# A nanobody against a Paraburkholderia helix-turn-helix regulator

The surface this nanobody covers is formed mainly by two neighboring helices and their connecting loop, where nonpolar side chains mix with acidic ones. It belongs to a helix-turn-helix transcriptional regulator from an unclassified Paraburkholderia. All structures here are computed, and outcomes reflect how a prediction model rates each interface, with nothing measured.

Target: MQISLPMRHTAARAICEEKQFEGNSMSIKPKRTTQGPTAALPEPPPPWLDSVLQALEADTTAELSMTDIAVSVNLSKSYFFRIFRRSVGYTPHQWRLRIRIAAAQIDLIELHDGIAQIAQRYGFSDQAHFTRVFRRLVGKTPTSWLANEAPVMTLTT

Starting nanobody: EVQLVESGGGLVRAGGSLRLSCAASLRTSLFGFILAGWFRQDPGKEREFVAAIFTIEGNTSYPDSVKGRFTISKDNARNAVYLQMNNLKPEDTAVYYCAVNRGADLGVESYKYWGQGTQVTVSS

In silico complex, binder last:
């Protein structure tokens, strides 16, 4: 079964934004930034945020440089990282990695591809590298997750 | 695999208009690239830059030869890029190529993924 590109992006983002639905599953809660003593009203998200999120989600093999993304929105890299992290709770690198792992989880369930093939699809150097990252973010190896926890993951429409 | 398909070429009289479309395959999001662009090539000449758009914020770039006559646009929902060509001249006759670039460099050598091209012919 093939999921269209827009549907796959939506599902992976939803996984990353939701509270984890498994024990040691990946957390998408934003990290709190340091606030000053006189907090202003919450700023609206920057106008470029949704477009940058879409770009990071589409960059499934992590080929876009963060410098080029910052240039595309007319910002310095440091300012871009600061505003992105304040708005999202993760750095752009962290968010992209989390999205790639979430998309891999969907593929493991729906496409029944081998773990090595999925590692290559998402730009990991090898299966061992993918397994380490997956375990760090999800809490279990891909094989253990598939056997014990994948059946409870639900994609909402 | 990045796949781009151009359409909308054809024969038109001088002064007329055409709209070219560049659609990315279902497996390719244009958001996975920083730039999308249009190039053209006359027989026996080098490829010429025609238009570029930054896929994230939509800023555009044009050479003087087409500025004011051609407009590049994107439609993220349709995963497509367009080139509206107005007031066409015989010298606009060429094969038009859609291309995408993962970096922010506008130079033709920085575009690594190309469509097959669509013929535009402008008659006097």
């Amino acid at each position: 079964m093939q999921i269209s590109l827009p549907m796959r992006h939506t599902a992976a983002r939803a996984i990353c934004e939701e509270k984890q639905f498994e024990g040691n599953s990946m957390s998408i809660k934003p990290k709190r930034t340091t606030q000053g003593p006189t907090a202003a009203l919450p700023e609206p998200p920057p106008p470029w945020l949704d477009s940058v999120l879409q770009a990071l989600e589409a960059d499934t093999t992590a080929e876009l440089s963060m410098t080029d993304i910052a240039v595309s929105v007319n910002l310095s890299k440091s300012y871009f990282f600061r505003i992105f992290r304040r708005s999202v709770g993760y750095t752009p690198h962290q968010w992209r990695l989390r999205i790639r792992i979430a998309a891999a989880q969907i593929d493991l369930i729906e496409l029944h591809d081998g773990i090595a093939q999925i590692a290559q699809r998402y730009g990991f150097s090898d299966q061992a590298h993918f397994t380490r990252v997956f375990r760090r973010l999800v809490g279990k190896t891909p094989t253990s997750w598939l056997a014990n926890e994948a059946p409870v993951m639900t994609l909402t429409t | 695999e990045v796949q781009l398909v151009e359409s909308g070429g054809g024969l038109v009289r001088a002064g007329g208009s055409l709209r070219l479309s560049c659609a990315a395959s279902l497996r390719t999001s244009l958001f996975g690239f920083i730039l999308a662009g249009w190039f053209r090539q006359d027989p026996g000449k080098e490829r010429e830059f025609v238009a570029a758009i930054f896929t994230i914020e939509g800023n555009t770039s044009y050479p003087d030869s087409v500025k004011g006559r051609f407009t590049i646009s994107k439609d993220n929902a349709r995963n497509a890029v367009y080139l509206q060509m107005n007031n066409l001249k015989p010298e606009d006759t060429a094969v038009y190529y859609c291309a995408v670039n993962r970096g922010a460099d506008l130079g033709v050598e920085s575009y690594k993924y190309w469509g097959q091209g669509t013929q535009v012919t402008v008659s006097s």

Numbering is sequential along each chain, not by an antibody scheme. Every change is in the nanobody, and each mutant is made from and compared with the working design, the best so far.

## The helices and their connecting loop

Arg27Phe with Ile34Ser, both in CDR1, is predicted to destabilize the complex severely. Arg27 only grazes the target's Gln2, whereas Ile34 rests against its Leu64, Asp68 and Ile69. The mutant cannot be placed reliably, but a small polar serine plausibly leaves that largely nonpolar patch uncovered.

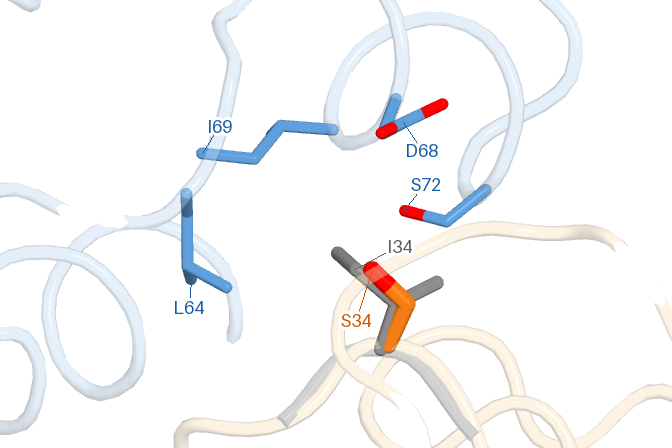
Ile34Ser laid onto the earlier pose, with the old side chain gray, the new one orange, and target Leu64, Asp68, Ile69 and Ser72 blue. Throughout, dashed lines are the polar contacts of just the one model drawn; some don't hold up in repeat predictions, and the text doesn't count them.

Asn59Ser in CDR2 with Arg102Asn in CDR3 is expected to be a far weaker binder. Asn59 merely brushes the target's Ser72, while Arg102 lies along its Leu64 and forms a salt bridge with its Glu63. The new pose is uncertain, but a short, neutral asparagine cannot reproduce that charge pair.

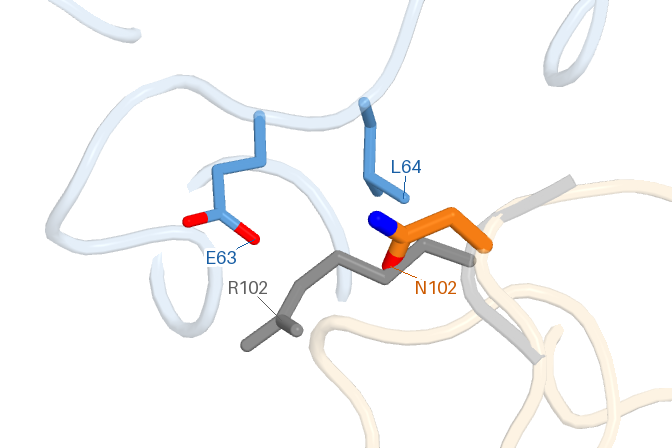
Arg102Asn beside target Glu63 and Leu64.

Thr28Ala with Phe31His in CDR1 is predicted to be tolerated, without gain. Position 28 loses a marginal contact with the target's Leu5. Phe31 covers the target's Ser51, Gln54 and Ala55, whereas histidine engages only Gln54, with a hydrogen bond that may offset the lost coverage.

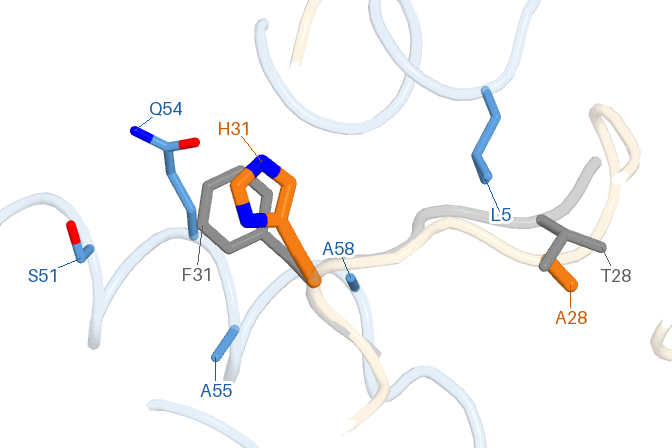
Phe31His and Thr28Ala with target Leu5, Ser51, Gln54, Ala55 and Ala58.

Arg27Ile with Phe54Tyr is far inferior by the score. In CDR2, Phe54 leans on the target's Ser72, where an added hydroxyl might not fit. With no trustworthy pose, that cannot be separated from the effect of replacing Arg27.

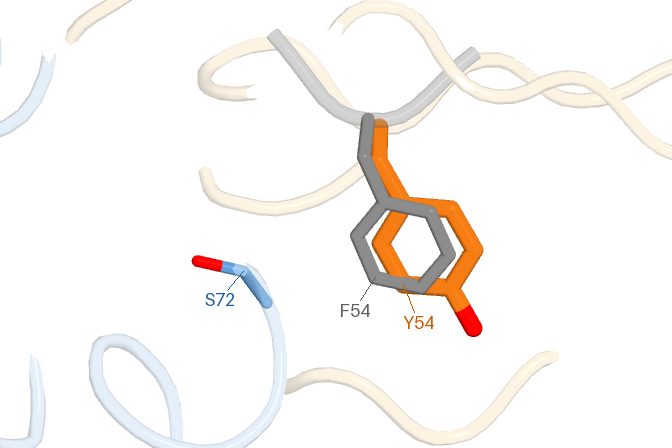
Phe54Tyr next to target Ser72.

## CDR1 and CDR2 across the helix faces

Phe31Ala with Gly103Ser is predicted to boost binding. Alanine only skims the target's Gln54, Ala55 and Ala58, and CDR3 position 103 stays at the fringe of its Asp68. Contacts do not explain the gain, though removing the ring may let CDR1 settle more comfortably. Both changes enter the working design.

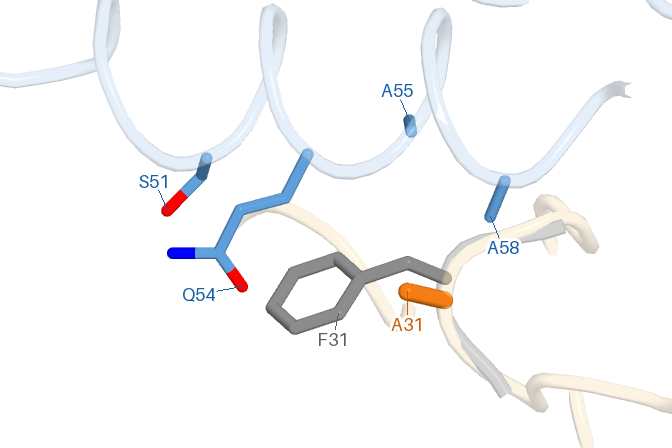
Phe31Ala against target Ser51, Gln54, Ala55 and Ala58.

Gly32Ala, Ile34Leu, Ile56Leu and Ala104Ser together are predicted to stabilize the complex. Ala32 sits against the target's Ala58 and Asp59, where glycine made only glancing contact, and Leu34 keeps isoleucine's partners. Leu56 retains a backbone hydrogen bond to the target's Ser51 and trades contact with its Ala55 for Val73.

Meanwhile, position 104 loses its backbone hydrogen bond to the target's Asp68, and Phe54 withdraws from the target's Ser72. A better nonpolar fit may outweigh these losses, but no single change can be credited. All four are carried forward.

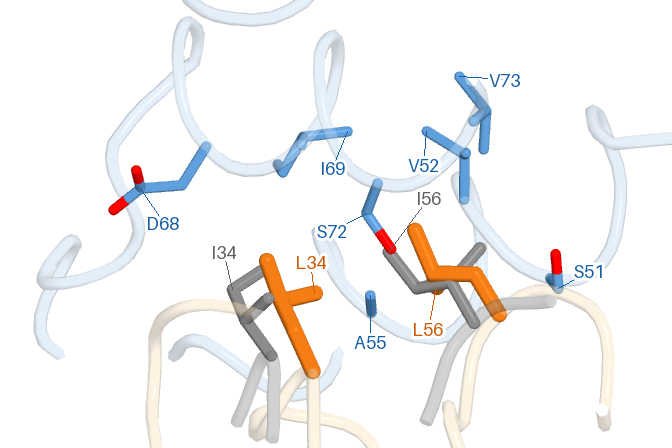
Ile56Leu and Ile34Leu among target Ser51, Val52, Ala55, Asp68, Ile69, Ser72 and Val73.

Ser29Asn with Glu57Leu is superior by the score. Where serine hardly reached the target's Ala58, Asn29 contacts it and hydrogen-bonds to the target's His9. Position 57 still meets the target's Val73, and leucine probably suits that nonpolar partner better than a carboxylate does. Leu56 also spreads onto the target's Ile69 and Ser72. The working design takes both changes.

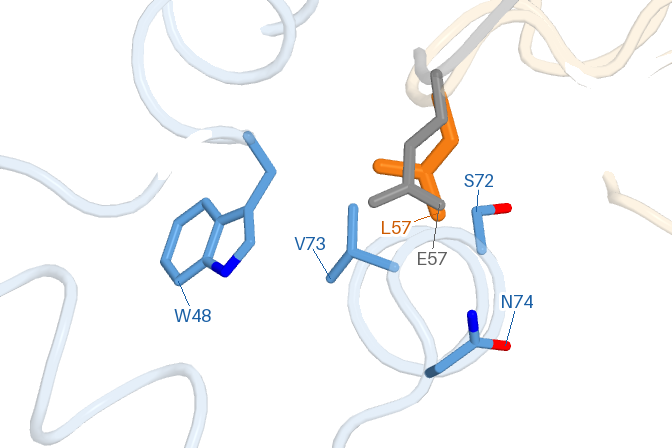
Glu57Leu near target Trp48, Ser72, Val73 and Asn74.

## The nonpolar patch and its rim

Leu57Tyr with Arg102Phe is predicted to diminish binding sharply. Tyr57 reaches the target's Trp48 and hydrogen-bonds to the backbone of its Val73, although Leu56 slips off its Ser72. Phe102 still lies against the target's Glu63 and Leu64 but forms no salt bridge, a likely cost.

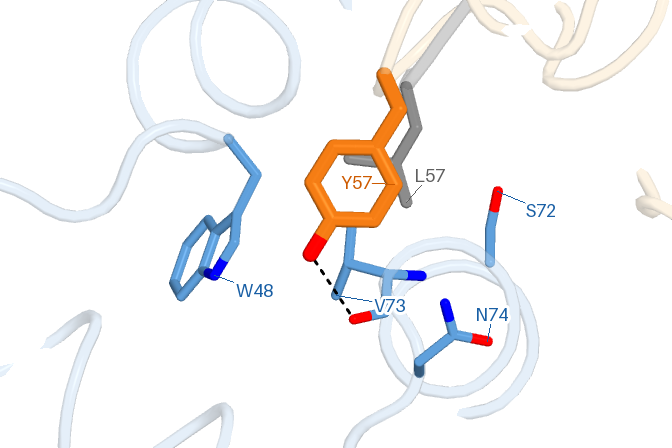
Leu57Tyr near target Trp48, Ser72, Val73 and Asn74.

Ala31Leu with Ala32Pro is expected to be a weaker binder. Leu31 presses on the target's Ala58, Pro32 keeps alanine's partners, and Ser104 gains a hydrogen bond to the target's Asp68. However, Asn29 loses the target's Ala58 and Leu56 its Ile69 and Ser72, suggesting that a bulkier, stiffer CDR1 shifts the nanobody.

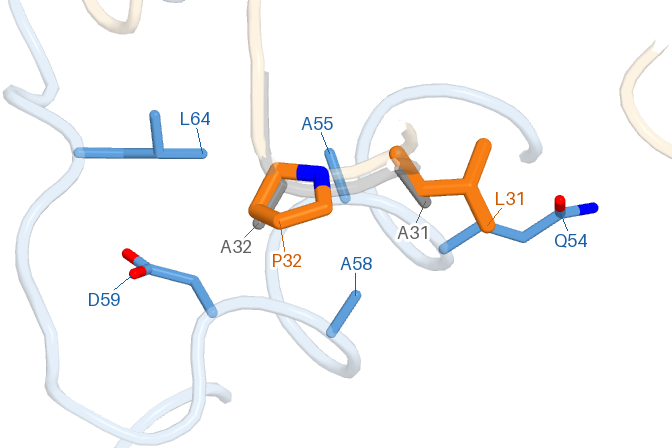
Ala32Pro and Ala31Leu with target Gln54, Ala55, Ala58, Asp59 and Leu64.

Combining Leu26Val, Thr28Trp, Leu56Tyr and Arg102Tyr is predicted to be severely damaging. Leu26 and Thr28 only brush the target's Leu5, but Leu56 nestles among its Val52, Ile69 and Val73, where tyrosine may be too large. The charge at 102 also disappears. No dependable pose emerges to apportion the loss.

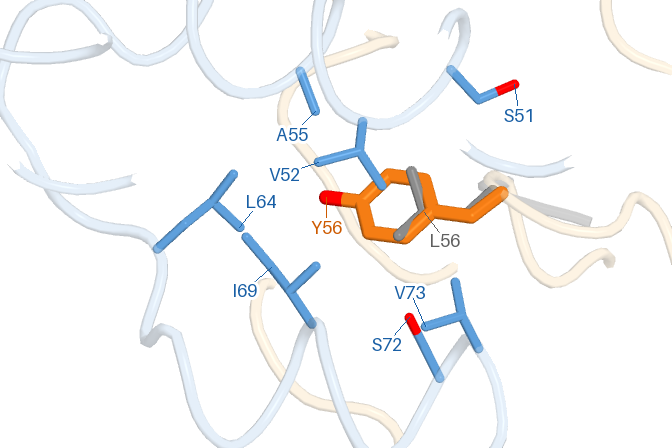
Leu56Tyr among target Ser51, Val52, Ala55, Leu64, Ile69, Ser72 and Val73.

The mutant carrying Leu26Trp, Arg27Gly, Leu34Phe and Ser103Glu is far inferior by the score, and its placement is uncertain. Removing Arg27 should relieve repulsion from the target's Arg121. Against that, Phe34 may crowd the target's Leu64 and Ile69, and Glu103 would put a negative charge near its Asp68.

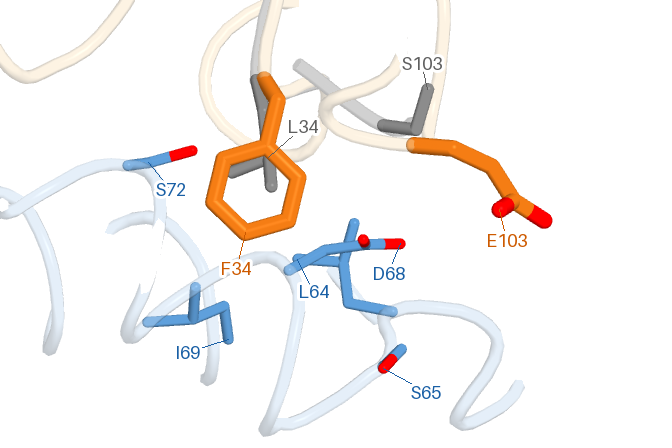
Leu34Phe and Ser103Glu laid onto the earlier pose, with target Leu64, Ser65, Asp68, Ile69 and Ser72.

Leu56Ile, Leu57Ile, Asn101Ser and Tyr111Phe leave predicted binding about the same, so the working design stands. Both isoleucines keep contact with the target's Val73, and the two CDR3 positions make no lasting contact before or after. Ile56 lacks the backbone hydrogen bond to the target's Ser51, so that bond appears dispensable here.

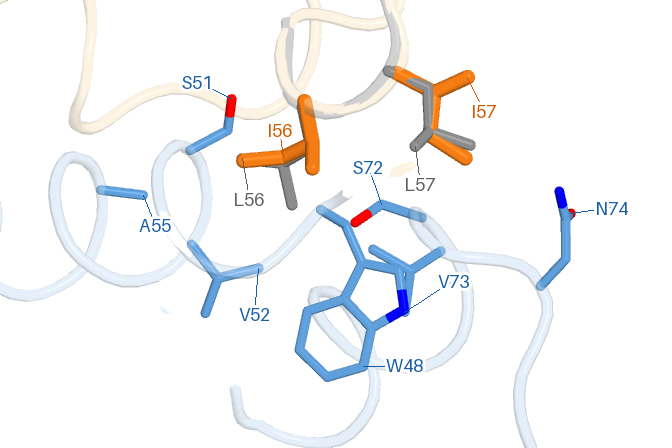
Leu56Ile and Leu57Ile with target Trp48, Ser51, Val52, Ala55, Ser72, Val73 and Asn74.

Thr28Tyr with Leu57Pro is predicted to destabilize the complex greatly. Tyr28 remains peripheral, near the target's Leu5. Pro57 leaves the target's Val73, and neighboring Leu56 loses both its hydrogen bond and its hold on the target's Ile69 and Val73. Proline probably distorts CDR2, disengaging both positions at once.

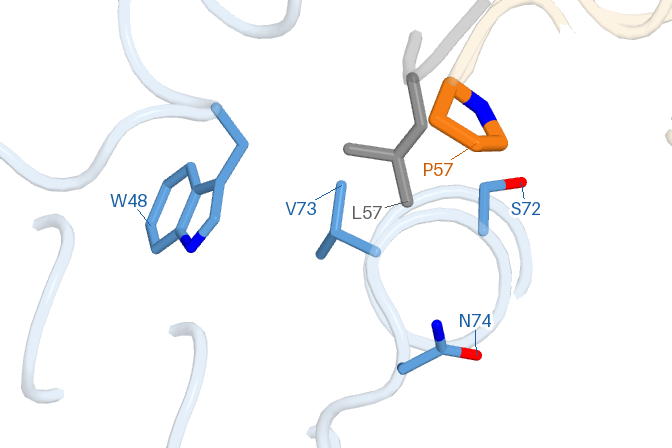
Leu57Pro near target Trp48, Ser72, Val73 and Asn74.

## The acidic loop and the CDR1 edge

Ala31Thr with Arg102Phe is predicted to diminish binding. Thr31 makes fuller contact than alanine with the target's Gln54 and Ala58, and Ser104 gains a hydrogen bond to its Ser72. Phe102 again covers the target's Glu63 and Leu64 without a salt bridge, suggesting that contact alone cannot replace the charge.

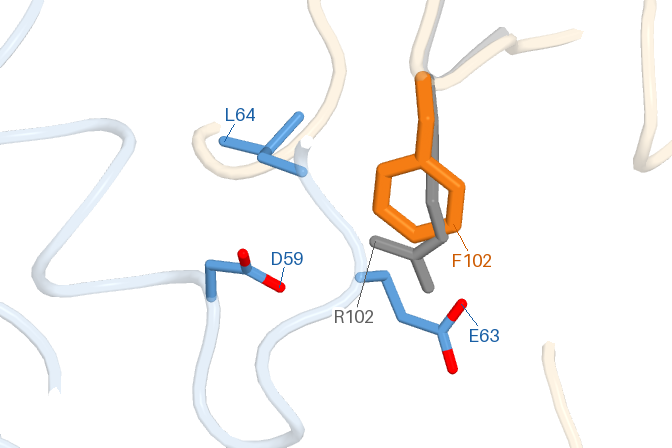
Arg102Phe beside target Asp59, Glu63 and Leu64.

Asn29Gly with Arg102Asn is expected to be a much weaker binder. Glycine gives up the target's His9 and Ala58, Asn102 keeps its Leu64 but loses Glu63, and Ala32 parts from the target's Asp59. Losing polar anchors in two loops together may explain the size of the drop.

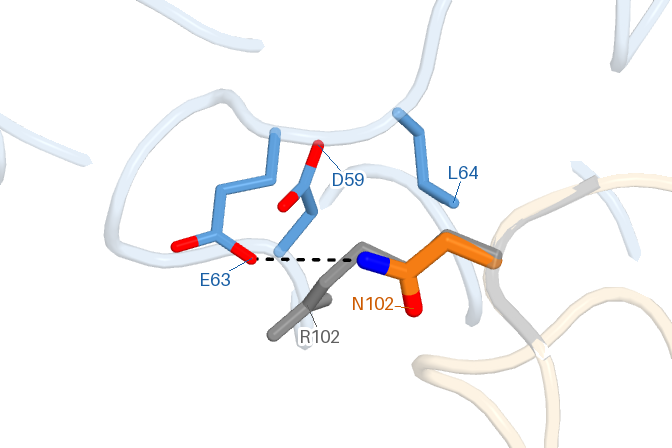
Arg102Asn beside target Asp59, Glu63 and Leu64.

Asn29Val with Ala31Tyr is inferior by the score. Val29 touches the target's Leu5 and Ala58 but cannot hydrogen-bond to its His9. Tyr31 and Ser104 gain hydrogen bonds to the target's Gln54 and Asp68, respectively. Yet Ala32 loses the target's Asp59 and Leu56 its Ile69 and Ser72, so bulk at 31 may again be displacing the nanobody.

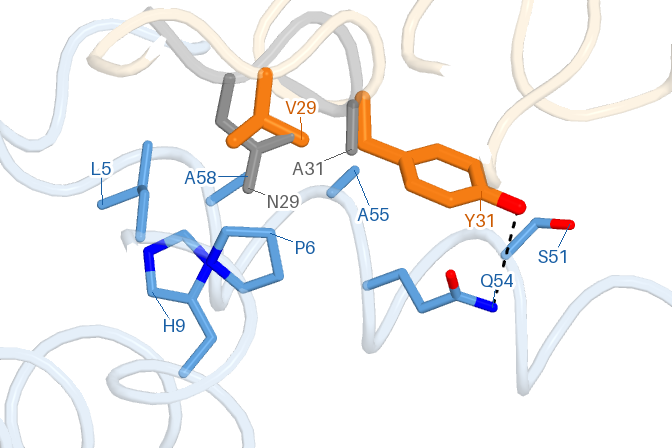
Ala31Tyr and Asn29Val with target Leu5, Pro6, His9, Ser51, Gln54, Ala55 and Ala58.

Ala32Pro with Ser104Lys is predicted to be highly damaging. Pro32 adds the target's Leu64 to alanine's contacts, and Lys104 rests on its Val71, which serine only skirted, without pairing with its Asp68. The contacts do not account for the loss, though backbone strain or crowding could.

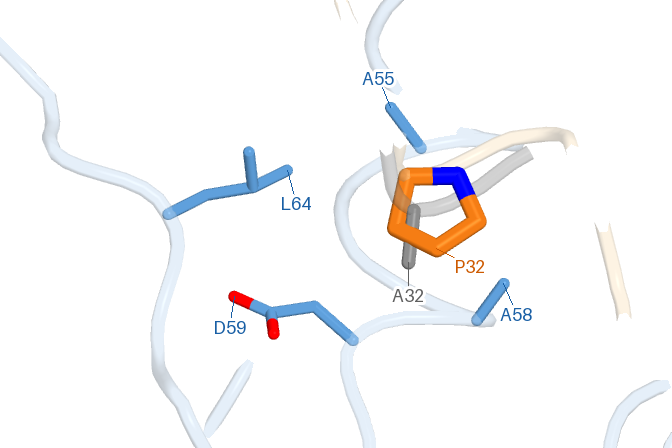
Ala32Pro with target Ala55, Ala58, Asp59 and Leu64.

## What this surface asks of a binder

The best design overall carries Ser29Asn, Phe31Ala, Gly32Ala, Ile34Leu, Ile56Leu, Glu57Leu, Gly103Ser and Ala104Ser. It is expected to be a far stronger binder than the start, and its interface is confidently modelled.

Final nanobody: EVQLVESGGGLVRAGGSLRLSCAASLRTNLAAFLLAGWFRQDPGKEREFVAAIFTLLGNTSYPDSVKGRFTISKDNARNAVYLQMNNLKPEDTAVYYCAVNRSSDLGVESYKYWGQGTQVTVSS

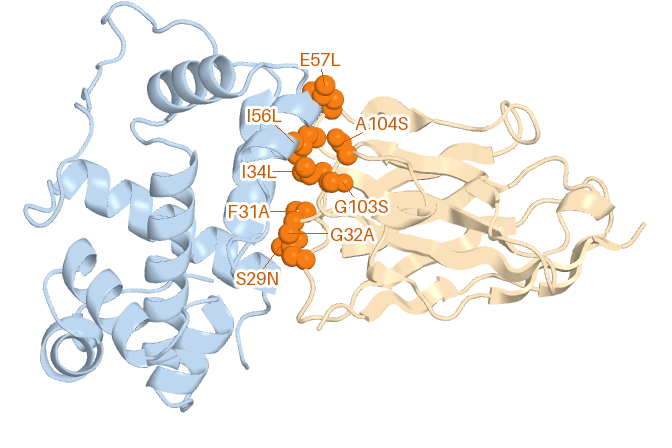
The final complex, with the target pale blue, the nanobody pale orange and side chains that differ from the start as orange spheres.

The predictions favor a core of medium aliphatic side chains, leucine or isoleucine. Nanobody position 34 covers the target's Leu64 and Ile69, position 56 its Val52, Ile69 and Val73, and position 57 its Val73.

Around that core, they favor Arg102 paired with the target's Glu63, Asn29 bonded to its His9, and small residues at 31, 32, 103 and 104. Framework Asn76 also hydrogen-bonds to the target's Gln54, though its contribution is untested.

Because changes always come in groups, the cautions are inferences. The predictions argue against a neutral residue at 102, proline at 32 or 57, aromatic rings in the core, serine at 34 and renewed bulk at 31. They give little reason to add hydrogen bonds at the rim if doing so loosens the core.